A nanobody against a Leptospira WGR domain protein

We start with a 122-residue nanobody set against a WGR domain protein from Leptospira. Every structure and effect here comes from computation, and none is confirmed by experiment.

The target, possibly one domain of the protein: MKHYLTFQDDKSDKFWQIEVSENSFTVTYGKTGTSGQTQIKTFDDKEICLKEAKKLLSEKLKKGYVETDPPISSTSSDSSKKKTQLPQKLLFLKQNQK

The starting binder: QVQLVESGGGLVQAGGSLRLSCAASGRTIDDDTIGWFRQAPGKERDIVAAISGSGSYTYYADSVKGRFTISRDNAKNTVYLQMNSLKPEDTAVYYCNAENDDGYGPSGYTSWGQGTQVTVSS

Numbering runs sequentially along each chain, without an antibody scheme. The binder's framework lies against a lysine-rich target helix spanning Lys51 to Lys63. CDR2 covers the target's Phe7 and Asp9, while CDR3 reaches its Lys14, Tyr29, Lys60 and Tyr65. Substitutions are always in the binder, and the partners they touch are always the target's.

1. We begin with aspartate 30 to tryptophan and glutamate 99 to aspartate. Asp30 grazes Lys11, while Glu99 pairs with Lys14 and Lys60 and hydrogen-bonds to Tyr65. Our model estimates essentially unchanged binding, so the start remains the running best. Asp99 adds a salt bridge to Lys63, but Trp30 finds no steady partner and the pose shifts, perhaps offsetting that gain.

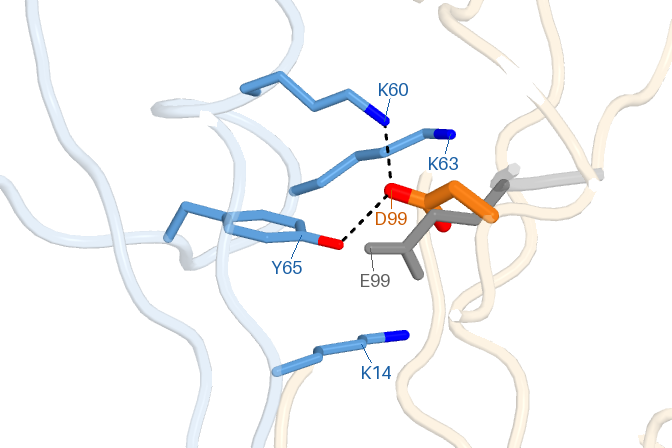
Glutamate 99 to aspartate near Lys14, Lys60, Lys63 and Tyr65, with the old side chain gray, the new orange and target residues blue. Throughout, dashed lines are the polar contacts of just the one model drawn; the text counts only contacts that most of the models share.

2. Next, glutamate 99 to aspartate comes with proline 106 to glycine and threonine 110 to aspartate. Glu99 has those same partners, Pro106 brushes Phe25, and Thr110 has none. The predicted effect is favorable, and this becomes the running best. Asp99 holds Lys14 and Tyr65, while the other two make no steady contact. Added flexibility or negative charge may help, but we cannot divide the credit.

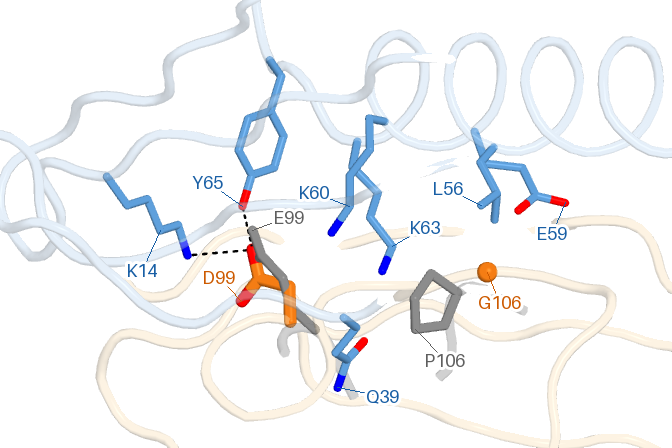
Glutamate 99 to aspartate and proline 106 to glycine, with target residues including Lys14, Gln39 and Tyr65.

3. We change aspartate 102 to serine, where the aspartate only skims Tyr29 and Lys60. This leaves the predicted hold tighter, and we keep it. Ser102 makes a backbone hydrogen bond to Tyr29, and the binder's Asp99 gains Lys60 and Lys63. The serine probably lets CDR3 settle differently.

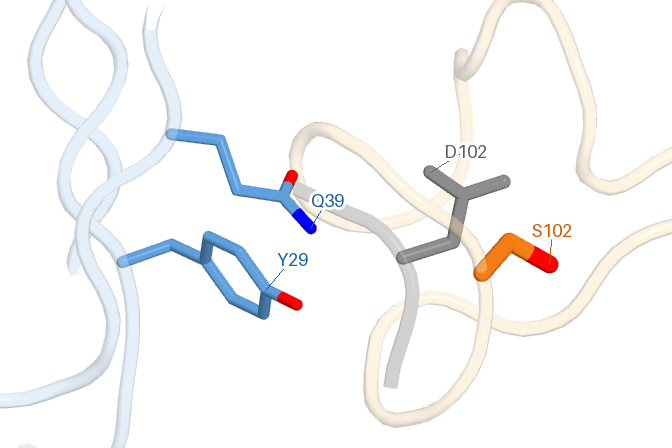
Aspartate 102 to serine beside the target's Tyr29 and Gln39.

4. Now take aspartate 30 to serine, aspartate 99 to glutamate and glycine 108 to aspartate. Asp30 grazes Lys11, Asp99 bridges three lysines, and Gly108 has no partner. On this prediction, binding would be far weaker. Glu99 lacks the Lys63 salt bridge, Ser30 and Asp108 add little, and framework contacts with the helix are lost. Any of the three could contribute.

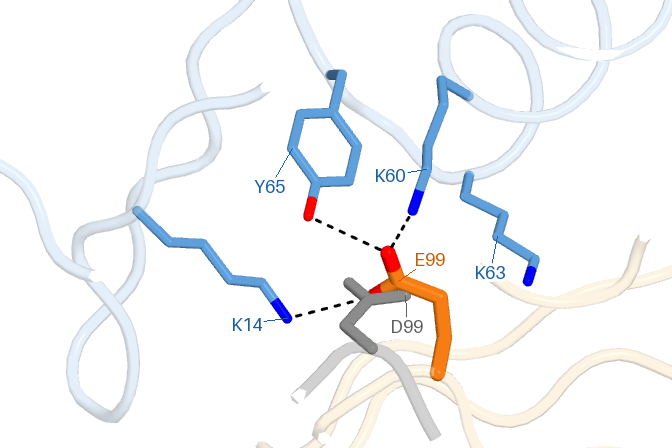
Aspartate 99 to glutamate among the target's Lys14, Lys60, Lys63 and Tyr65.

5. The binder is altered by aspartate 99 to glutamate alone, at the residue joining Lys14, Lys60, Lys63 and Tyr65. Its predicted grip loosens greatly. The Lys63 bridge disappears again and the pose shifts. The charge is identical, so the extra methylene probably misplaces the carboxylate within this cluster.

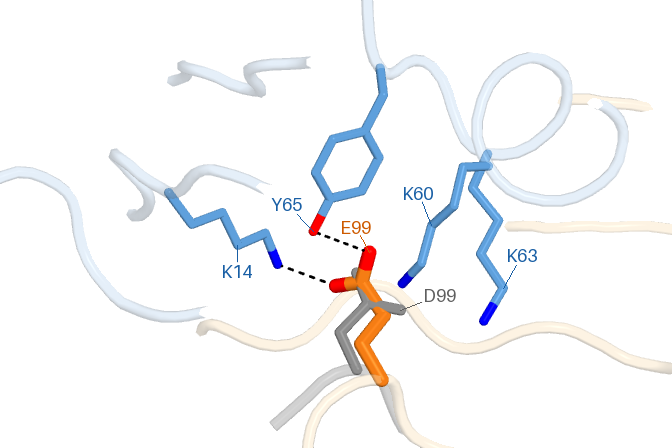
Aspartate 99 to glutamate alone, with the target's Lys14, Lys60, Lys63 and Tyr65.

6. Here we combine threonine 58 to isoleucine, glycine 108 to aspartate and tyrosine 109 to glycine. Only Tyr109 has steady partners, Phe25 and Glu52. Our model estimates improved binding, and all three carry forward. Asp108 rests on Leu56 and makes a backbone hydrogen bond to Trp16, Gly109 skims Val27 and Tyr29, and Ile58 makes no contact. Removing the ring may let Asp108 reach a place it missed in design 4.

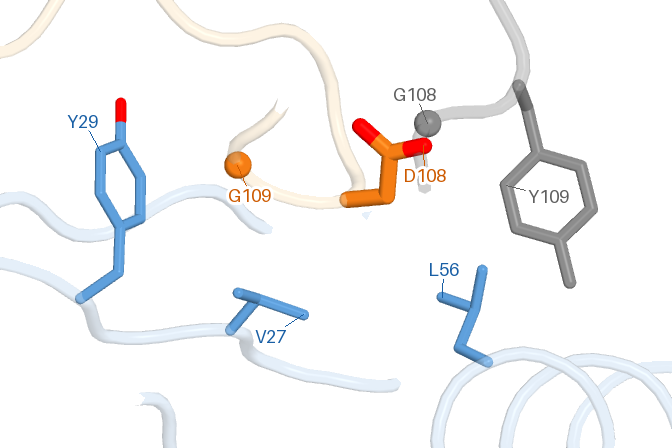
Tyrosine 109 to glycine and glycine 108 to aspartate near Val27, Tyr29 and Leu56, with the old binder overlaid on the new pose.

7. We try aspartate 108 to methionine, at the contact with Trp16 and Leu56. The computed effect is strongly unfavorable. Met108 loses both and merely brushes Gln39. A short, acidic side chain seems to seat this stretch of loop better than a long, hydrophobic one.

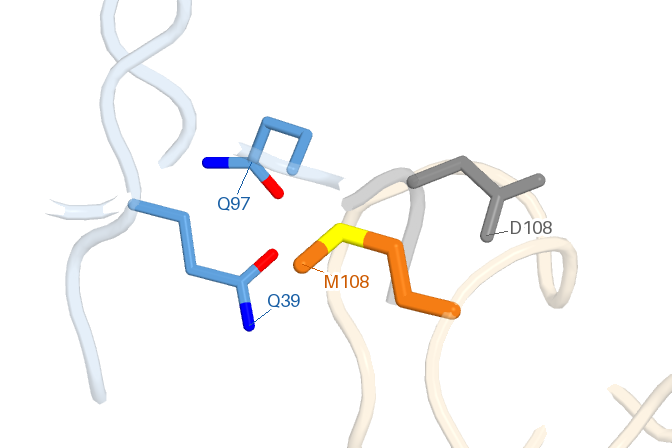
Aspartate 108 to methionine with the target's Gln39 and Gln97, the old binder overlaid on the new pose.

8. Next are aspartate 31 to tyrosine and glycine 53 to glutamate, both only lightly touching the target around Lys11. They leave the predicted hold much looser than in the running best. Tyr31 lies against Lys11, and Glu53 gains Phe7, Ser12 and Lys14 but sits close to Asp9. Repulsion between those acids may outweigh the new contacts.

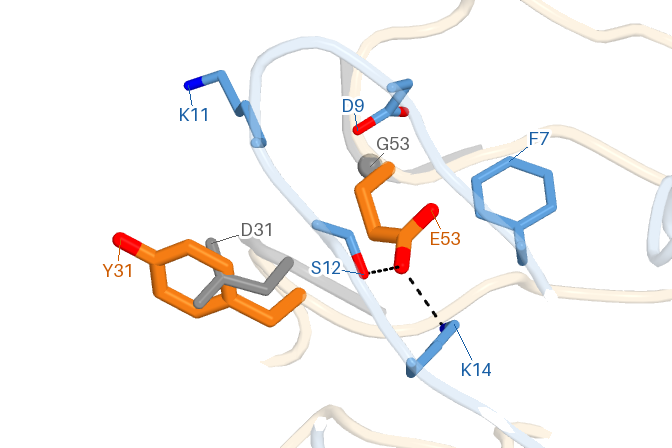
Glycine 53 to glutamate and aspartate 31 to tyrosine beside the target's Phe7, Asp9, Lys11, Ser12 and Lys14.

9. Consider aspartate 31 to lysine, aspartate 99 to alanine and glycine 106 to lysine. Asp99 occupies the lysine cluster, while Asp31 grazes the Lys11 region and Gly106 grazes Gln39. On this prediction, binding would weaken sharply. Ala99 cannot form salt bridges, Lys31 meets Lys11, and Lys106 finds no partner. Making the binder more positive probably suits this basic surface poorly.

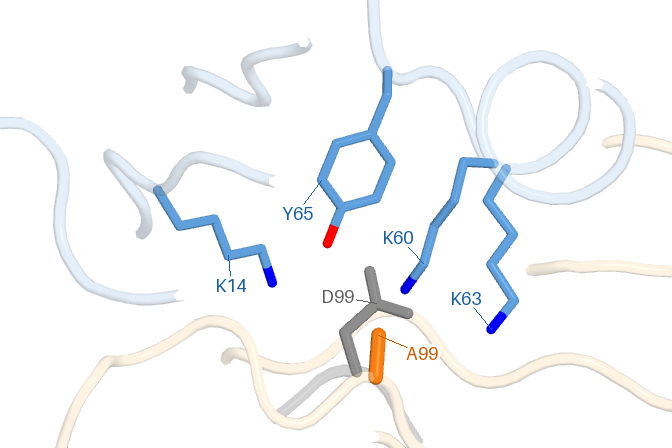
Aspartate 99 to alanine among the target's Lys14, Lys60, Lys63 and Tyr65.

10. We make serine 52 to isoleucine, tyrosine 59 to leucine and glycine 105 to serine. Ser52 touches Phe7 and Asp9, Tyr59 rests on Lys62, and Gly105 hydrogen-bonds to Tyr29 through the backbone. The modelled grip is greatly loosened. No reliable placement emerges, so there are no contacts to explain why.

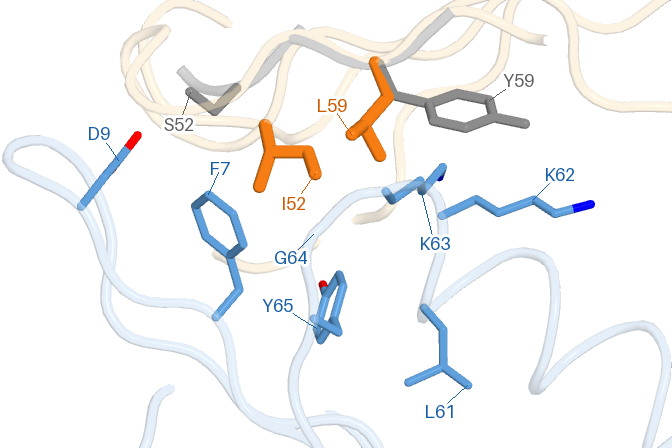
Serine 52 to isoleucine and tyrosine 59 to leucine near Phe7, Asp9 and Lys62, with the variant overlaid on the earlier pose.

11. Now come alanine 50 to valine and serine 54 to arginine. Ala50 sits against Lys63, and Ser54 hydrogen-bonds to Asp9. Our model estimates diminished binding. Val50 keeps its contact, but Arg54 leaves Asp9 and lies beside Lys11, plausibly trading hydrogen bonds for repulsion.

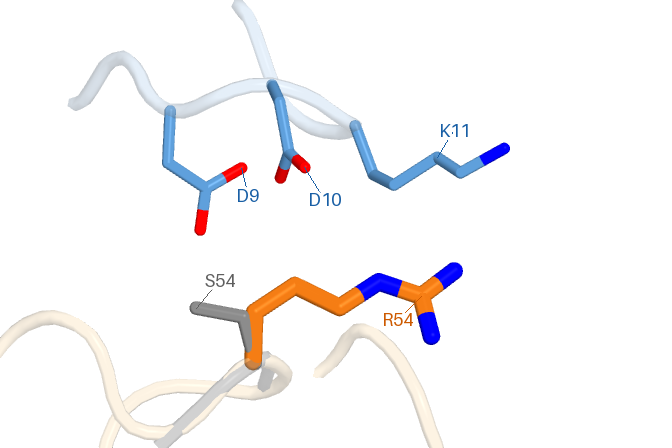
Serine 54 to arginine near Asp9, Asp10 and Lys11, with the old binder overlaid on the new pose.

12. We combine serine 52 to arginine, tyrosine 59 to arginine and serine 107 to tyrosine. The old residues meet Phe7 and Asp9, Lys62, and Lys41, respectively. The predicted effect is very unfavorable. Arg52 pairs with Asp9, Arg59 stays on Lys62, and Tyr107 adds Phe25, Glu52 and Leu56. Yet the binder's Ser54 loses Asp9 and its Ala50 loses Lys63, suggesting that the added bulk unseats CDR2.

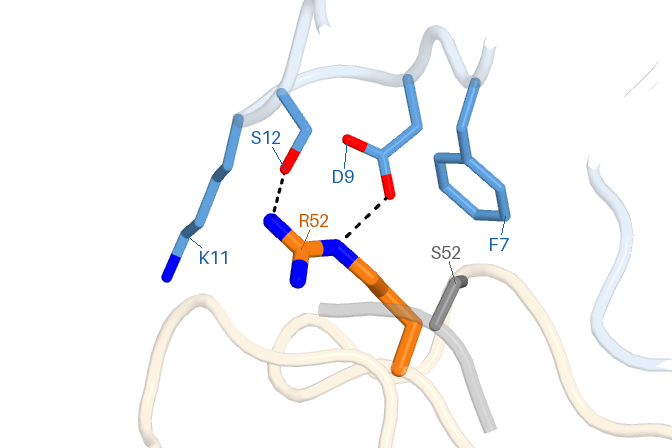
Serine 52 to arginine beside the target's Phe7, Asp9, Lys11 and Ser12.

13. Next are aspartate 30 to serine and asparagine 100 to aspartate, which only graze Lys11 and Tyr29, respectively. They leave the predicted hold tighter, giving a new running best. Ser30 has no partner, while Asp100 lies against Tyr29 and hydrogen-bonds to it. A carboxylate is a good acceptor for a tyrosine hydroxyl, making this the likelier contributor, though it is not isolated.

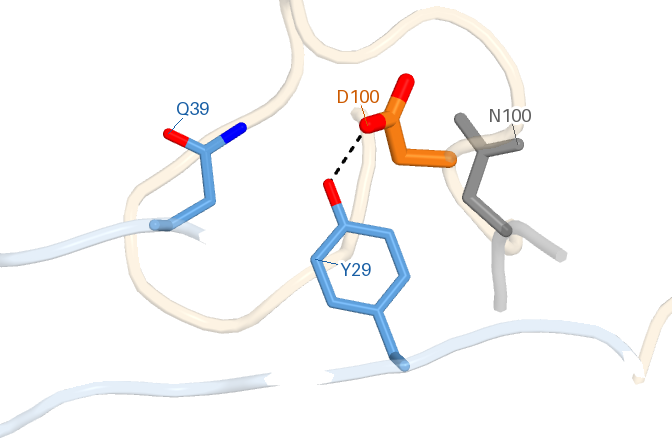
Asparagine 100 to aspartate beside the target's Tyr29 and Gln39.

14. We try threonine 28 to serine and isoleucine 34 to valine, where neither old residue steadily touches the target. On this prediction, binding would be much weaker. The replacements make no contact either, but the binder's Asp100 loses Tyr29, pointing to an indirect effect.

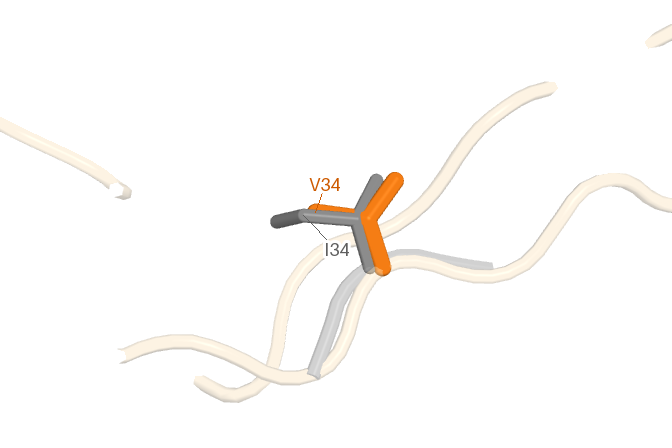
Isoleucine 34 to valine, with no target residue near enough to draw.

15. The binder is altered by threonine 33 to glutamine and glycine 109 to aspartate. Thr33 hydrogen-bonds to Lys14 and Lys63, and Gly109 skims Val27 and Tyr29. The predicted grip slackens greatly. Gln33 adds Phe7 and Tyr65, Asp109 finds no partner, and the pose shifts, separating the binder's Asp99 from Lys14. Either larger residue may be too bulky.

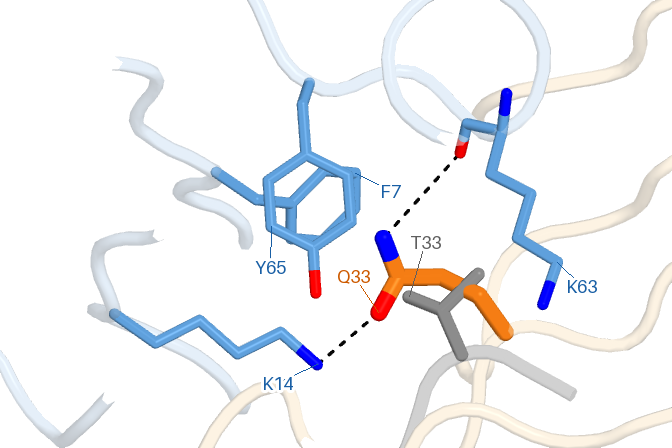
Threonine 33 to glutamine among the target's Phe7, Lys14, Lys63 and Tyr65.

16. Here isoleucine 34 to valine stands alone, at a position without steady target contact. Our model estimates a large loss of binding. The pose shifts, and the binder's Asp100 again loses Tyr29. This position usually faces a nanobody's core, so the missing methyl group may have supported the loops.

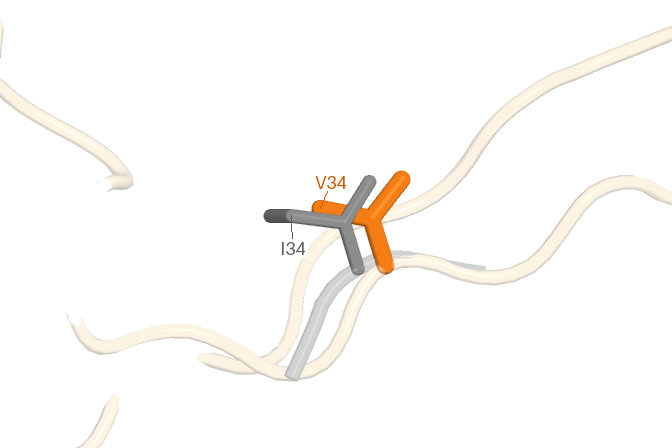
Isoleucine 34 to valine alone, with no target residue within drawing range.

17. We combine glycine 103 to tyrosine, glycine 106 to lysine and glycine 109 to tyrosine. Gly103 makes a backbone hydrogen bond to Gln39, Gly106 grazes Gln39, and Gly109 skims Val27 and Tyr29. The computed effect is strongly unfavorable. Tyr109 reaches Phe25 and Lys41, but Tyr103 loses the hydrogen bond, Lys106 adds nothing, and the pose shifts. The loop probably needs some of these glycines to fold closely against the target.

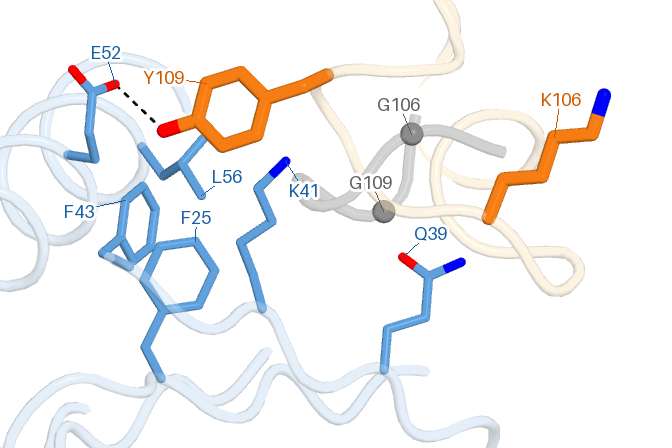
Glycine 109 to tyrosine and glycine 106 to lysine near Phe25, Gln39 and Lys41, with the old binder overlaid on the new pose.

The best overall is design 13, which carries the substitutions from designs 2, 3 and 6 as well as its own. It has a confidently modelled interface and is predicted to bind far better than the start.

Its sequence: QVQLVESGGGLVQAGGSLRLSCAASGRTISDDTIGWFRQAPGKERDIVAAISGSGSYIYYADSVKGRFTISRDNAKNTVYLQMNSLKPEDTAVYYCNADDDSGYGGSDGDSWGQGTQVTVSS

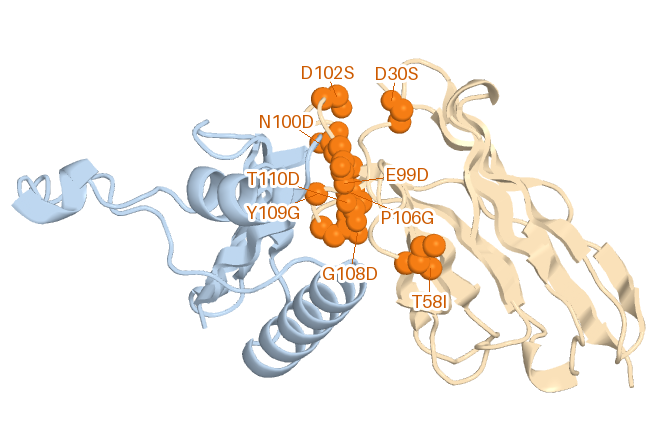
The final complex, with the target pale blue, the binder pale orange and side chains that differ from the start as orange spheres.

So what does this target want? The predictions favor well-placed acids facing its lysines: the binder's Asp99 at Lys14, Asp110 at Lys60 and Lys63, and Glu44 at Lys51 and Lys55. They also favor Asp100 against the target's Tyr29 and Asp108 by its Trp16 and Leu56. Single substitutions support aspartate at binder positions 99 and 108, serine at 102 and isoleucine at 34.

The binder's Phe37, Ile47, Tyr57 and Tyr59 supply aromatic and aliphatic packing around the end of the target helix, while small polar residues at 33, 52 and 54 fit beside its Lys14, Phe7 and Asp9. The predictions argue against adding positive charge, crowding CDR2 and filling in the CDR3 glycines, although that evidence comes from combined substitutions, and extra contacts alone do not promise a better design.